# Substitutions at the interface between a nanobody and a PadR family regulator

The target was an archaeal PadR family transcriptional regulator, or possibly one domain of it.

Target sequence: MLCVSAICMCGHGHGPCHYPAVGLVQLLILRVLHERPSHGYQIMDELEKMTSMKYIPEAGAVYTILRRMEERGLVTSEWKKKQSGADRRVYTLTEAGVEALKEGLKAVKTRTELMDSLVQFYDAHFAEKEEGGDA

Starting nanobody sequence: EVQLVESGGGLVQPGGSLRLSCVGSGRTSDIISTGWYRQAPGQEPEFLARIFRSGAAFYADSVKGRFTISRDLAKSTVYLQMDYLKPEDTAVYYCNALDFGFENDAWGQGTQVTVSS

A model of the two together, with the target as the first chain:
């Protein structure tokens, strides 16, 4: 069974888990690779920046996600030799990976619109403003 | 949960054709793409093709021109048409559903394809 969360222990009913929802980490990784080919810890660094340091991914989880993406044809990888430092596996987004990002972002957009409608309902009926009372 | 069941595998002569089916059930409305893979004994799994909800289809270079992925959304079914089959195509074929929302990655149990003279 494949773990689809960057932290497989989240959602087991013990204590709050403040990490992004399942699937969001995958979309963030695709975003990073859409900007440029990247190696694994550069991806982790960008994830931390994107989440304002609220998400600190485990390296193993990120590499597991990247391997799954490559198995699914969403990314490719190759070893890059460096003049200094260790060789690094560099990941590149494929055309299918771009399509996955687009389709995933469409799904996020629809969910965000639903969330906005729930916030509007809260503002209209429960917000502490004089207009948002028991309408 | 999403459940996937592959069918349509079997024994075929070189140059022949087969059509595989991947039938989905459960919470299929959140699937954004379905892919086909194969694995021969002692080999790593190989990506073959993927079709997105948009209808966009993508293929591995190894099968371009011989394999065609398609779908019937009303039946929650994705097909892999395999033409000009070669002995090298012998493998267990799996389908996979991908969702970026709240759904897990789903895999079928596989269907055996054997290309033998």
């Amino acid at each position: 069974m494949l773990c689809v969360s960057a932290i497989c222990m989240c959602g087991h009913g013990h204590g709050p888990c403040h990490y992004p929802a399942v699937g969001l980490v995958q979309l963030l990784i695709l975003r990073v690779l859409h900007e440029r080919p990247s190696h694994g810890y550069q991806i982790m660094d960008e994830l931390e920046k994107m989440t304002s340091m609220k998400y600190i991914p485990e390296a193993g989880a990120v590499y597991t996600i990247l391997r799954r993406m490559e198995e699914r044809g969403l990314v490719t990888s190759e070893w890059k030799k460096k003049q200094s430092g260790a060789d690094r596996r560099v990941y590149t987004l494929t055309e299918a990976g771009v399509e996955a990002l687009k389709e995933g972002l469409k799904a996020v957009k629809t969910r965000t619109e639903l969330m906005d409608s729930l916030v509007q309902f809260y503002d209209a009926h429960f917000a502490e403003k004089e207009e948002g009372g028991d309408a | 949960e999403v459940q996937l069941v592959e069918s349509g595998g079997g024994l075929v002569q070189p140059g022949g054709s087969l059509r595989l089916s991947c039938v989905g059930s459960g919470r299929t409305s959140d699937i954004i793409s379905t892919g086909w893979y194969r694995q021969a004994p002692g080999q790593e799994p190989e990506f073959l093709a993927r079709i997105f909800r948009s209808g966009a289809a993508f293929y591995a270079d190894s099968v371009k021109g011989r394999f065609t992925i398609s779908r019937d959304l009303a039946k929650s079914t994705v097909y892999l048409q395999m033409d000009y089959l070669k002995p090298e195509d012998t493998a267990v074929y799996y389908c996979n559903a991908l969702d970026f929302g709240f759904e897990n990655d789903a895999w079928g149990q596989g269907t055996q394809v054997t290309v033998s003279s």

All structures, and all gains, losses and neutral effects described here, were computed rather than measured.

## Binder position 52 and the CDR3 loop

Once Phe52Asn/Phe100Trp was introduced into the starting design, the nanobody became a weaker predicted binder. Phe52, in CDR2, had rested against target Ala96, Glu99, Ala100 and Glu103, while Phe100, in CDR3, had only grazed target Gly104. The variant could not be placed reliably on the target. A small polar amide probably covered this helical surface poorly, although the bulkier tryptophan may also have contributed.

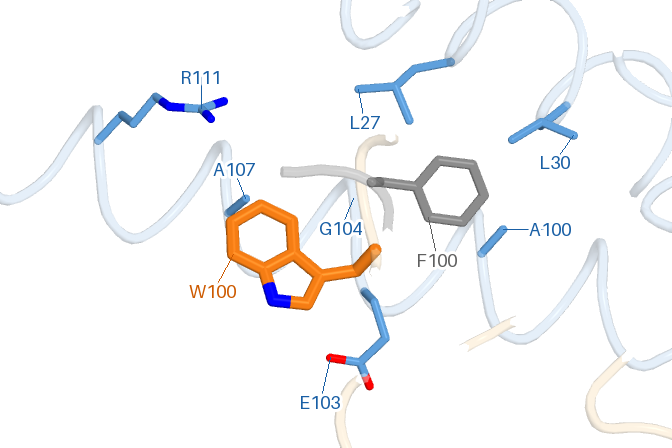
Phe100Trp is shown near target Leu27, Gly104 and Ala107, with the old side chain in gray, the new one in orange and target residues in blue. Dashes in these pictures mark polar contacts in a single prediction; the text follows the consensus of the predictions, so the two can differ.

The Phe52His/Arg53Leu/Gly101Trp change, also made in the starting design, hurt predicted binding. Binder Arg53 had only brushed target Glu103, as had binder Gly101 target Val22 and Gly23, so Phe52 was the one substantial contact altered. Histidine kept a ring there, but a smaller and more polar one. With no dependable model of the complex, its effect could not be separated from the others.

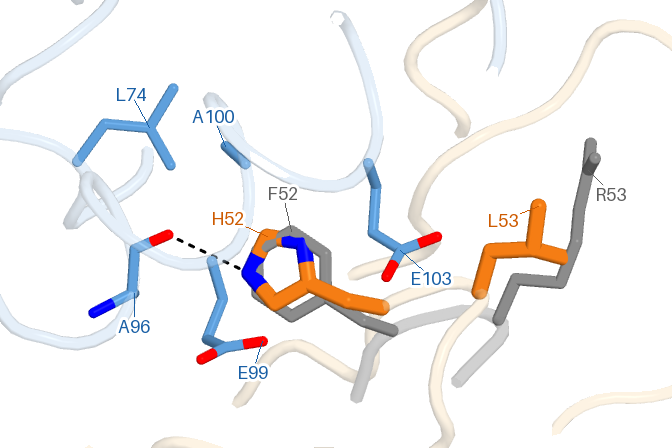
Phe52His and Arg53Leu are shown beside target Ala96, Glu99, Ala100 and Glu103.

Gly101Asn/Phe102Lys was a predicted gain for binding, and the variant became the best design so far. Neither new CDR3 residue made much contact: Asn101 grazed target Arg111, and Lys102, replacing a phenylalanine without a steady partner, grazed target Val22. The binder shifted, however, and the backbone of its Phe100 formed a hydrogen bond with that of target Gly23. The benefit may therefore have come from repositioning the loop.

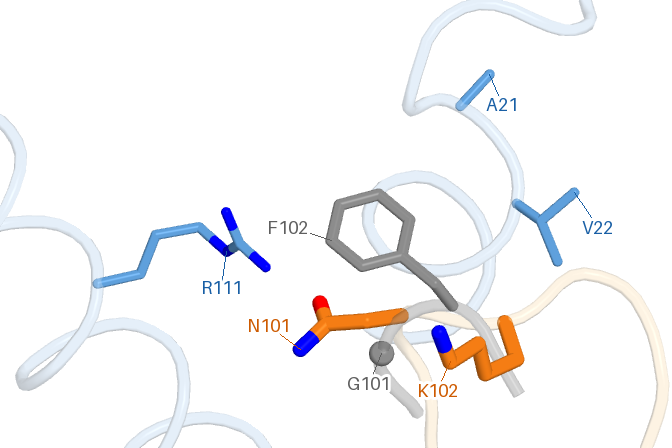
Gly101Asn and Phe102Lys are shown with target Ala21, Val22 and Arg111.

The next step was Ser54Gly/Asn101Ser/Asp105Ser. Relative to the best design so far, computed affinity was lowered. Binder position 54 exchanged a hydrogen bond to target Glu99 for one from its backbone to target Glu103, and position 101 stayed peripheral. The salt bridge from binder Asp105 to target Arg72 became a hydrogen bond from uncharged serine. These changes may have outweighed the new contact between binder Ile32 and target Gly104 in the shifted complex.

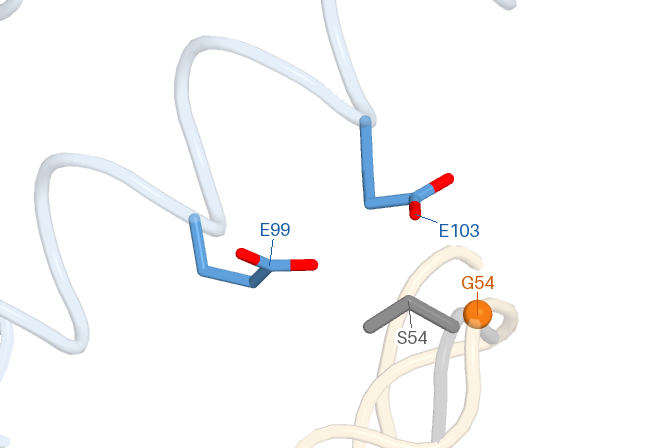
Ser54Gly is shown with target Glu99 and Glu103.

With Arg50Asn/Phe58Leu/Phe100Arg introduced, the nanobody became a far weaker predicted binder. In CDR2, Arg50 had lightly touched target Arg72, and Phe58 had lain against target Glu95, Ala96 and Glu99. Binder Phe100 had by now occupied a largely nonpolar patch formed by target Gln26, Leu27, Leu30, Ala100 and Gly104. No reliable complex emerged, but burying a charge there and removing the ring at position 58 were both plausible costs.

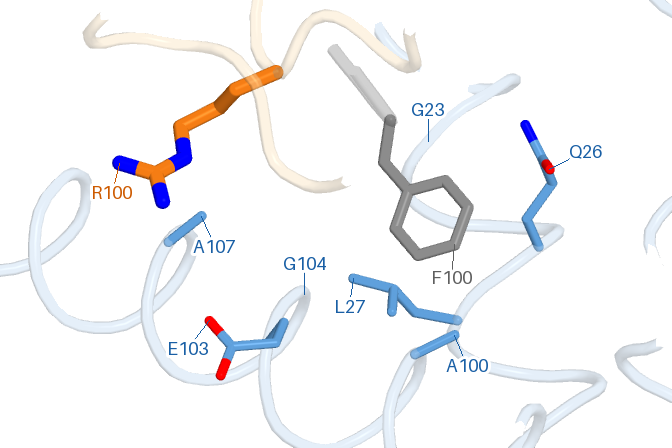
Phe100Arg is shown near target Gly23, Gln26, Leu27 and Gly104, with the variant laid onto the earlier design's pose.

The Ile32Leu/Ala56Asn/Lys102Phe change helped predicted binding, and all three substitutions were carried forward. Leu32, in CDR1, kept the contact with target Glu103. Asn56, in CDR2, still lay against target Glu99 and added a hydrogen bond that a methyl side chain could not offer. As the binder shifted, its restored Phe102 settled against target Gln26, Leu27, Leu30, Leu74 and Ala100, with a backbone hydrogen bond to target Arg72.

Binder Phe100 meanwhile left target Gln26, Leu27 and Leu30 for Ala107. Binder Asn101 gained a bond between its backbone and that of target Ala21, and binder Arg27 came against target His18. Phe102 had lacked steady contacts in the starting design, so its usefulness apparently depended on the surrounding loop.

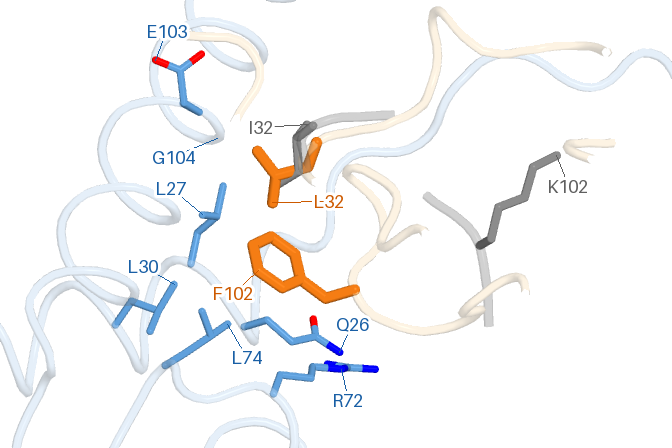
Lys102Phe and Ile32Leu are shown with target Leu27, Leu30, Leu74 and Glu103, with the old binder laid onto the new pose.

## CDR2 and the target helix from Glu95 to Glu103

Phe52Trp/Phe58Leu/Asp105Ala was a large predicted loss for binding. It altered both CDR2 rings lying along the target helix and removed the carboxylate paired with target Arg72. The variant's position on the target was uncertain. Tryptophan may have been too large, and leucine too small, for the surface offered by the helix's alanines and the aliphatic stems of its glutamates, but no single cause was isolated.

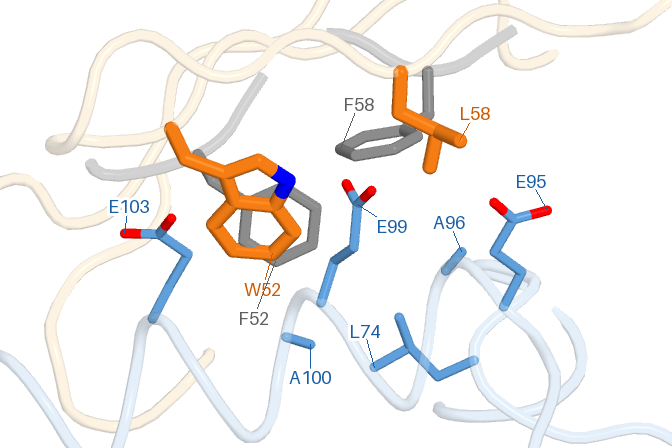
Phe52Trp and Phe58Leu are shown along target Glu95, Ala96, Glu99, Ala100 and Glu103.

The following step was Arg27Asp/Phe52Val/Phe58Tyr. Against the best design so far, predicted affinity was sharply lowered. Aspartate reversed the charge of a CDR1 residue that had hydrogen-bonded to target His18, and valine shortened the reach of binder position 52. Tyrosine retained the ring at position 58 but added a hydroxyl that may have been hard to accommodate. These remained inferences, since no trustworthy arrangement was found.

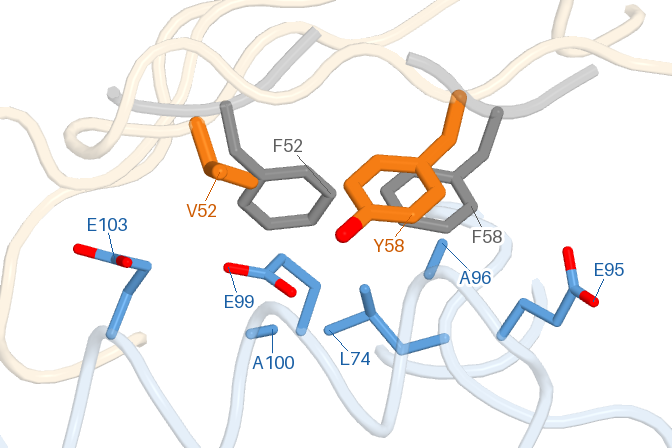
Phe52Val and Phe58Tyr are shown with target Glu95, Ala96, Glu99 and Ala100.

Once Phe58Leu/Leu98Val/Phe100Val was introduced, the binder was expected to bind far more weakly. All three side chains stayed hydrophobic but shrank: Phe58 had covered target Glu95, Ala96 and Glu99, Leu98 had leaned on target Arg72, and Phe100 had met target Gly104 and Ala107. The complex could not be modelled with confidence. Hydrophobicity alone was apparently insufficient without the size and shape to reach these surfaces.

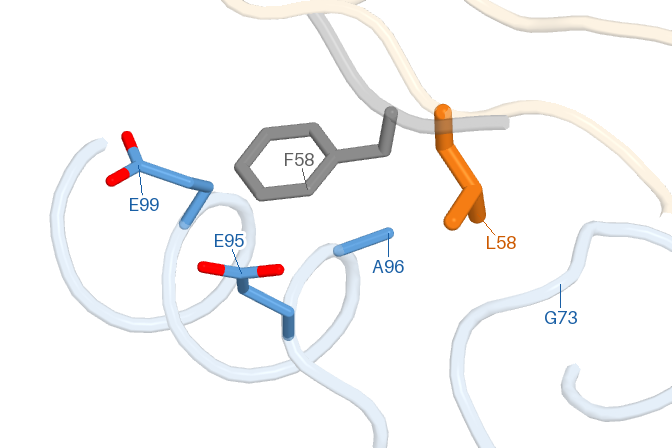
Phe58Leu is shown with target Gly73, Glu95, Ala96 and Glu99.

The Asp30His/Phe58Asp change severely hurt predicted binding. Asp30, in CDR1, had rested on target Pro20. At binder position 58, a carboxylate replaced the ring beside target Glu95 and Glu99, which would be expected to add repulsion while removing nonpolar contact. The variant had no well-defined placement, and a contribution from His30 could not be excluded.

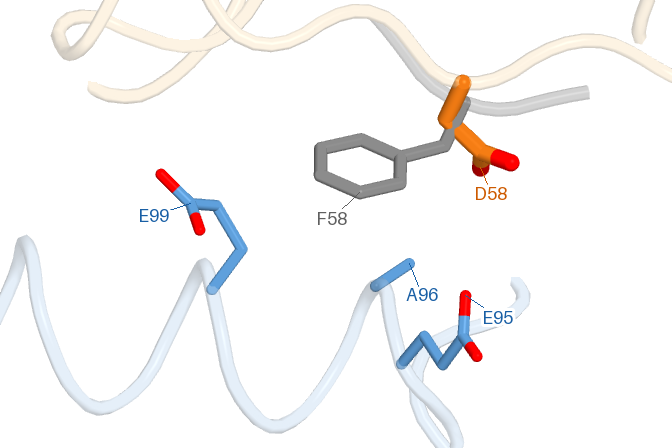
Phe58Asp is shown beside target Glu95, Ala96 and Glu99.

Phe52Leu/Asn56Gly/Glu103Ile was a large loss for computed binding. The binder's own Glu103, in CDR3, had only skimmed target Gln26 and Arg72. The CDR2 substitutions seemed the likelier cause, because they removed both the ring over target Ala96 and Ala100 and the amide bonded to target Glu99. No dependable structure was available to confirm this.

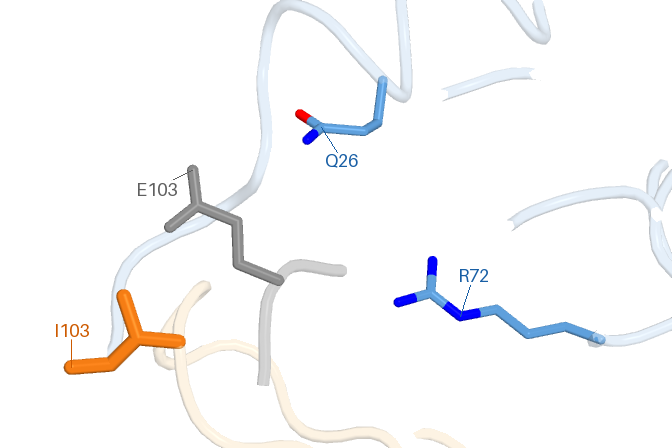
Binder Glu103Ile is shown near target Gln26 and Arg72, with the variant laid onto the earlier design's pose.

Arg53Ser/Asn56Ala came next. Predicted affinity was neither clearly raised nor lowered, and the best design so far was retained. Binder Ala56 lost the hydrogen bond to target Glu99 but stayed in contact with it. Binder Ser53 formed a hydrogen bond to target Glu103, which arginine had scarcely reached, and binder Ser54 also came against that residue. The gains and the loss may have roughly cancelled.

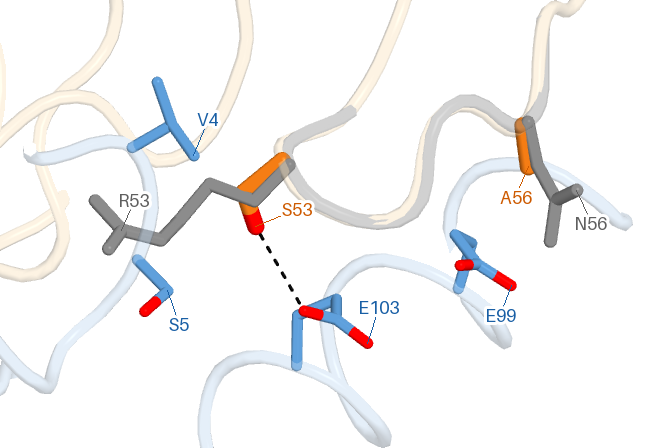
Asn56Ala and Arg53Ser are shown with target Glu99 and Glu103, with the old binder laid onto the new pose.

After Phe52Leu/Ser54Asn/Phe100Tyr was introduced, the nanobody became a much weaker predicted binder. Its Ser54 had hydrogen-bonded to target Glu99, and its Phe100 had lain against target Gly104 and Ala107. The new contacts could not be assigned reliably. Leucine at position 52 had also featured in an earlier large loss, which cast suspicion on the missing ring without clearing the other substitutions.

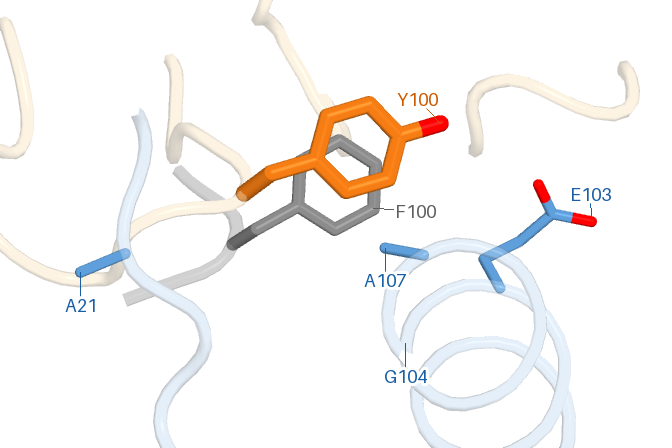
Phe100Tyr is shown near target Ala21, Gly104 and Ala107, with the variant laid onto the earlier design's pose.

## CDR1, CDR3 and the surfaces around target His18 and Arg72

The Arg27Phe/Leu32Tyr/Phe58Lys change greatly hurt predicted binding. In CDR1, it removed the side chain bonded to target His18 and enlarged the one touching target Glu103. Lysine at binder position 58 might have complemented target Glu95 and Glu99 in charge, but it lacked a flat nonpolar face. No convincing complex was obtained, so lost packing and crowding by tyrosine both remained possible explanations.

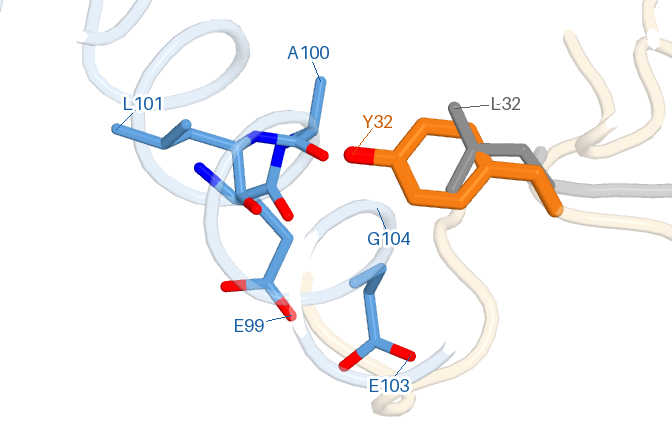
Leu32Tyr is shown near target Ala100, Glu103 and Gly104, with the variant laid onto the earlier design's pose.

Arg27Gly/Phe100Tyr/Asp105Gly was a predicted gain for binding and gave the new best design so far. Binder Tyr100 kept the backbone bond to target Gly23 and the contact with Ala107, and it now met target Pro20 in place of Gly104. Aromatic rings often pair well with proline. Neither glycine held a steady contact, so the bond to target His18 and the salt bridge to target Arg72 disappeared, as did hydrogen bonds from binder Tyr37 and Asn101 to the backbones of target Glu71 and Ala21, respectively.

Target Arg72 instead acquired a hydrogen bond with binder Asn104 and closer contact with binder Arg50, perhaps because glycine let CDR3 adjust. No substitution could be credited alone, but Tyr100 was evidently acceptable here and the salt bridge dispensable.

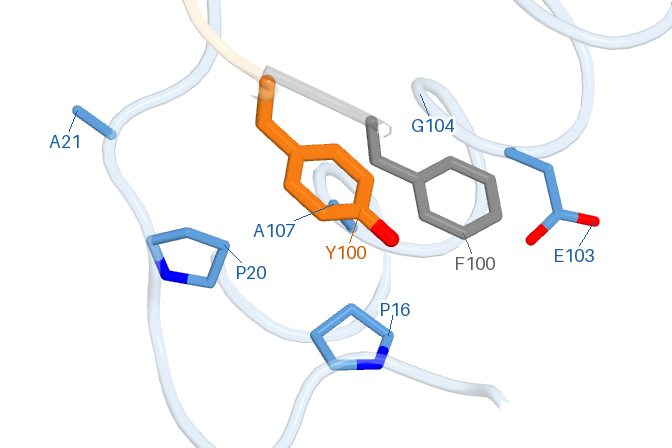
Phe100Tyr is shown with target Pro20, Ala21, Gly104 and Ala107.

The subsequent step was Gly27Arg/Thr28Ile. Relative to the best design so far, modelled affinity was essentially unchanged, and neither substitution was kept. The restored binder Arg27 only brushed target His18, and Ile28, like the threonine before it, found no steady partner. This part of CDR1 seemed to matter little, suggesting that the preceding gain owed more to CDR3.

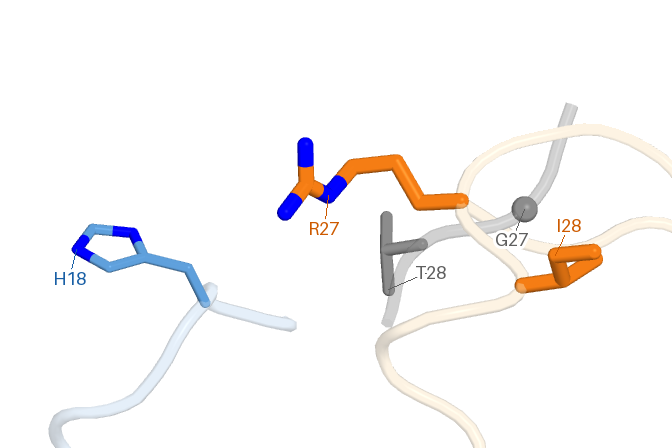
Gly27Arg and Thr28Ile are shown with target His18, with the old binder laid onto the new pose.

Once Ser29Asp/Phe102Leu/Glu103Ala was introduced, the nanobody became a far weaker predicted binder. Its residue 29 remained marginal, grazing target His18 instead of Cys17. Binder Leu102 still met target Gln26, Leu27 and Leu30 but exchanged Leu74 for Val22 and Ala100, while the backbone bond to target Arg72 passed to binder Ala103. In the shifted complex, binder Phe47 and Asn104 both lost target Arg72, the latter bonding to target Arg68 instead. Binder Tyr37 regained target Glu71, and binder Leu98 reached target Leu74. A poorer fit around Arg72 was plausible, although the contacts did not fully explain the size of the loss.

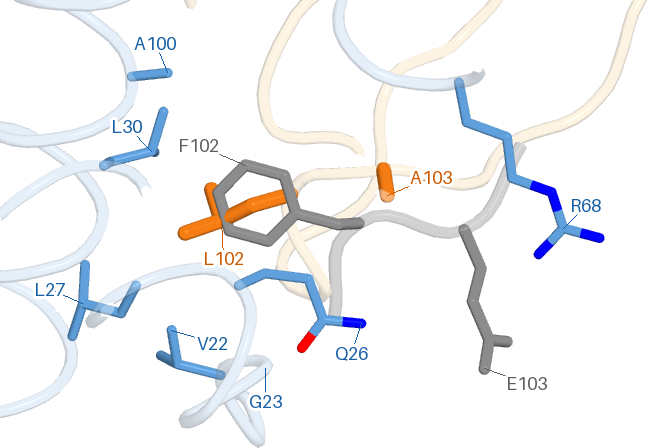
Binder Phe102Leu and Glu103Ala are shown with target Val22, Gln26, Leu27, Leu30 and Arg68.

## The interface as a whole

The best design overall carried Arg27Gly/Ile32Leu/Ala56Asn/Phe100Tyr/Gly101Asn/Asp105Gly. Its predicted binding was far better than that of the starting design, and its interface was modelled with moderate confidence.

Final nanobody sequence: EVQLVESGGGLVQPGGSLRLSCVGSGGTSDILSTGWYRQAPGQEPEFLARIFRSGNAFYADSVKGRFTISRDLAKSTVYLQMDYLKPEDTAVYYCNALDYNFENGAWGQGTQVTVSS

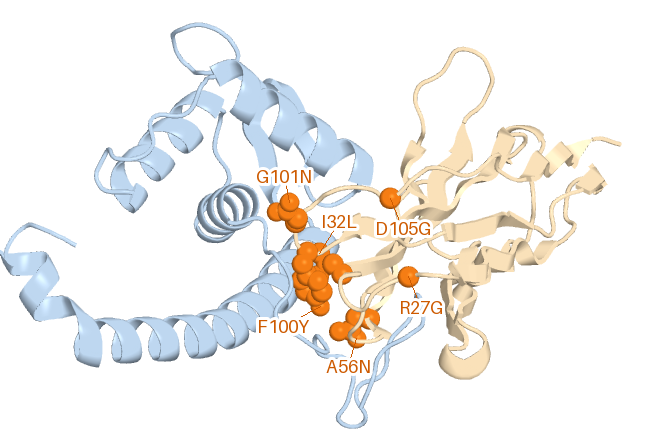
The final complex is shown with the target in pale blue, the binder in pale orange and side chains that differ from the start as orange spheres.

The predictions favored phenylalanine at binder positions 52 and 58, lying along the target helix around Ala96 and Glu99. Beside them, Ser54 and Asn56 supplied small hydrogen-bonding side chains for target Glu99, and aliphatic Leu32 met target Glu103. In CDR3, the favored arrangement placed Phe102 against target Leu27, Leu30 and Leu74 and a tyrosine or phenylalanine at position 100 against target Ala107, with the backbone of target Gly23 bonded to binder residue 100 and Asn101. Target Arg72 was best accommodated by framework Phe47 together with binder Arg50, Leu98, Asn104 and the Phe102 backbone, without need of a salt bridge.

The predictions argued against replacing either CDR2 phenylalanine, even with another aromatic residue, against arginine, valine or tryptophan at binder position 100, and against shrinking Phe102 once it was seated. Because these substitutions always came with others, the case was strongest at positions 52 and 58, where every replacement accompanied weaker predicted binding.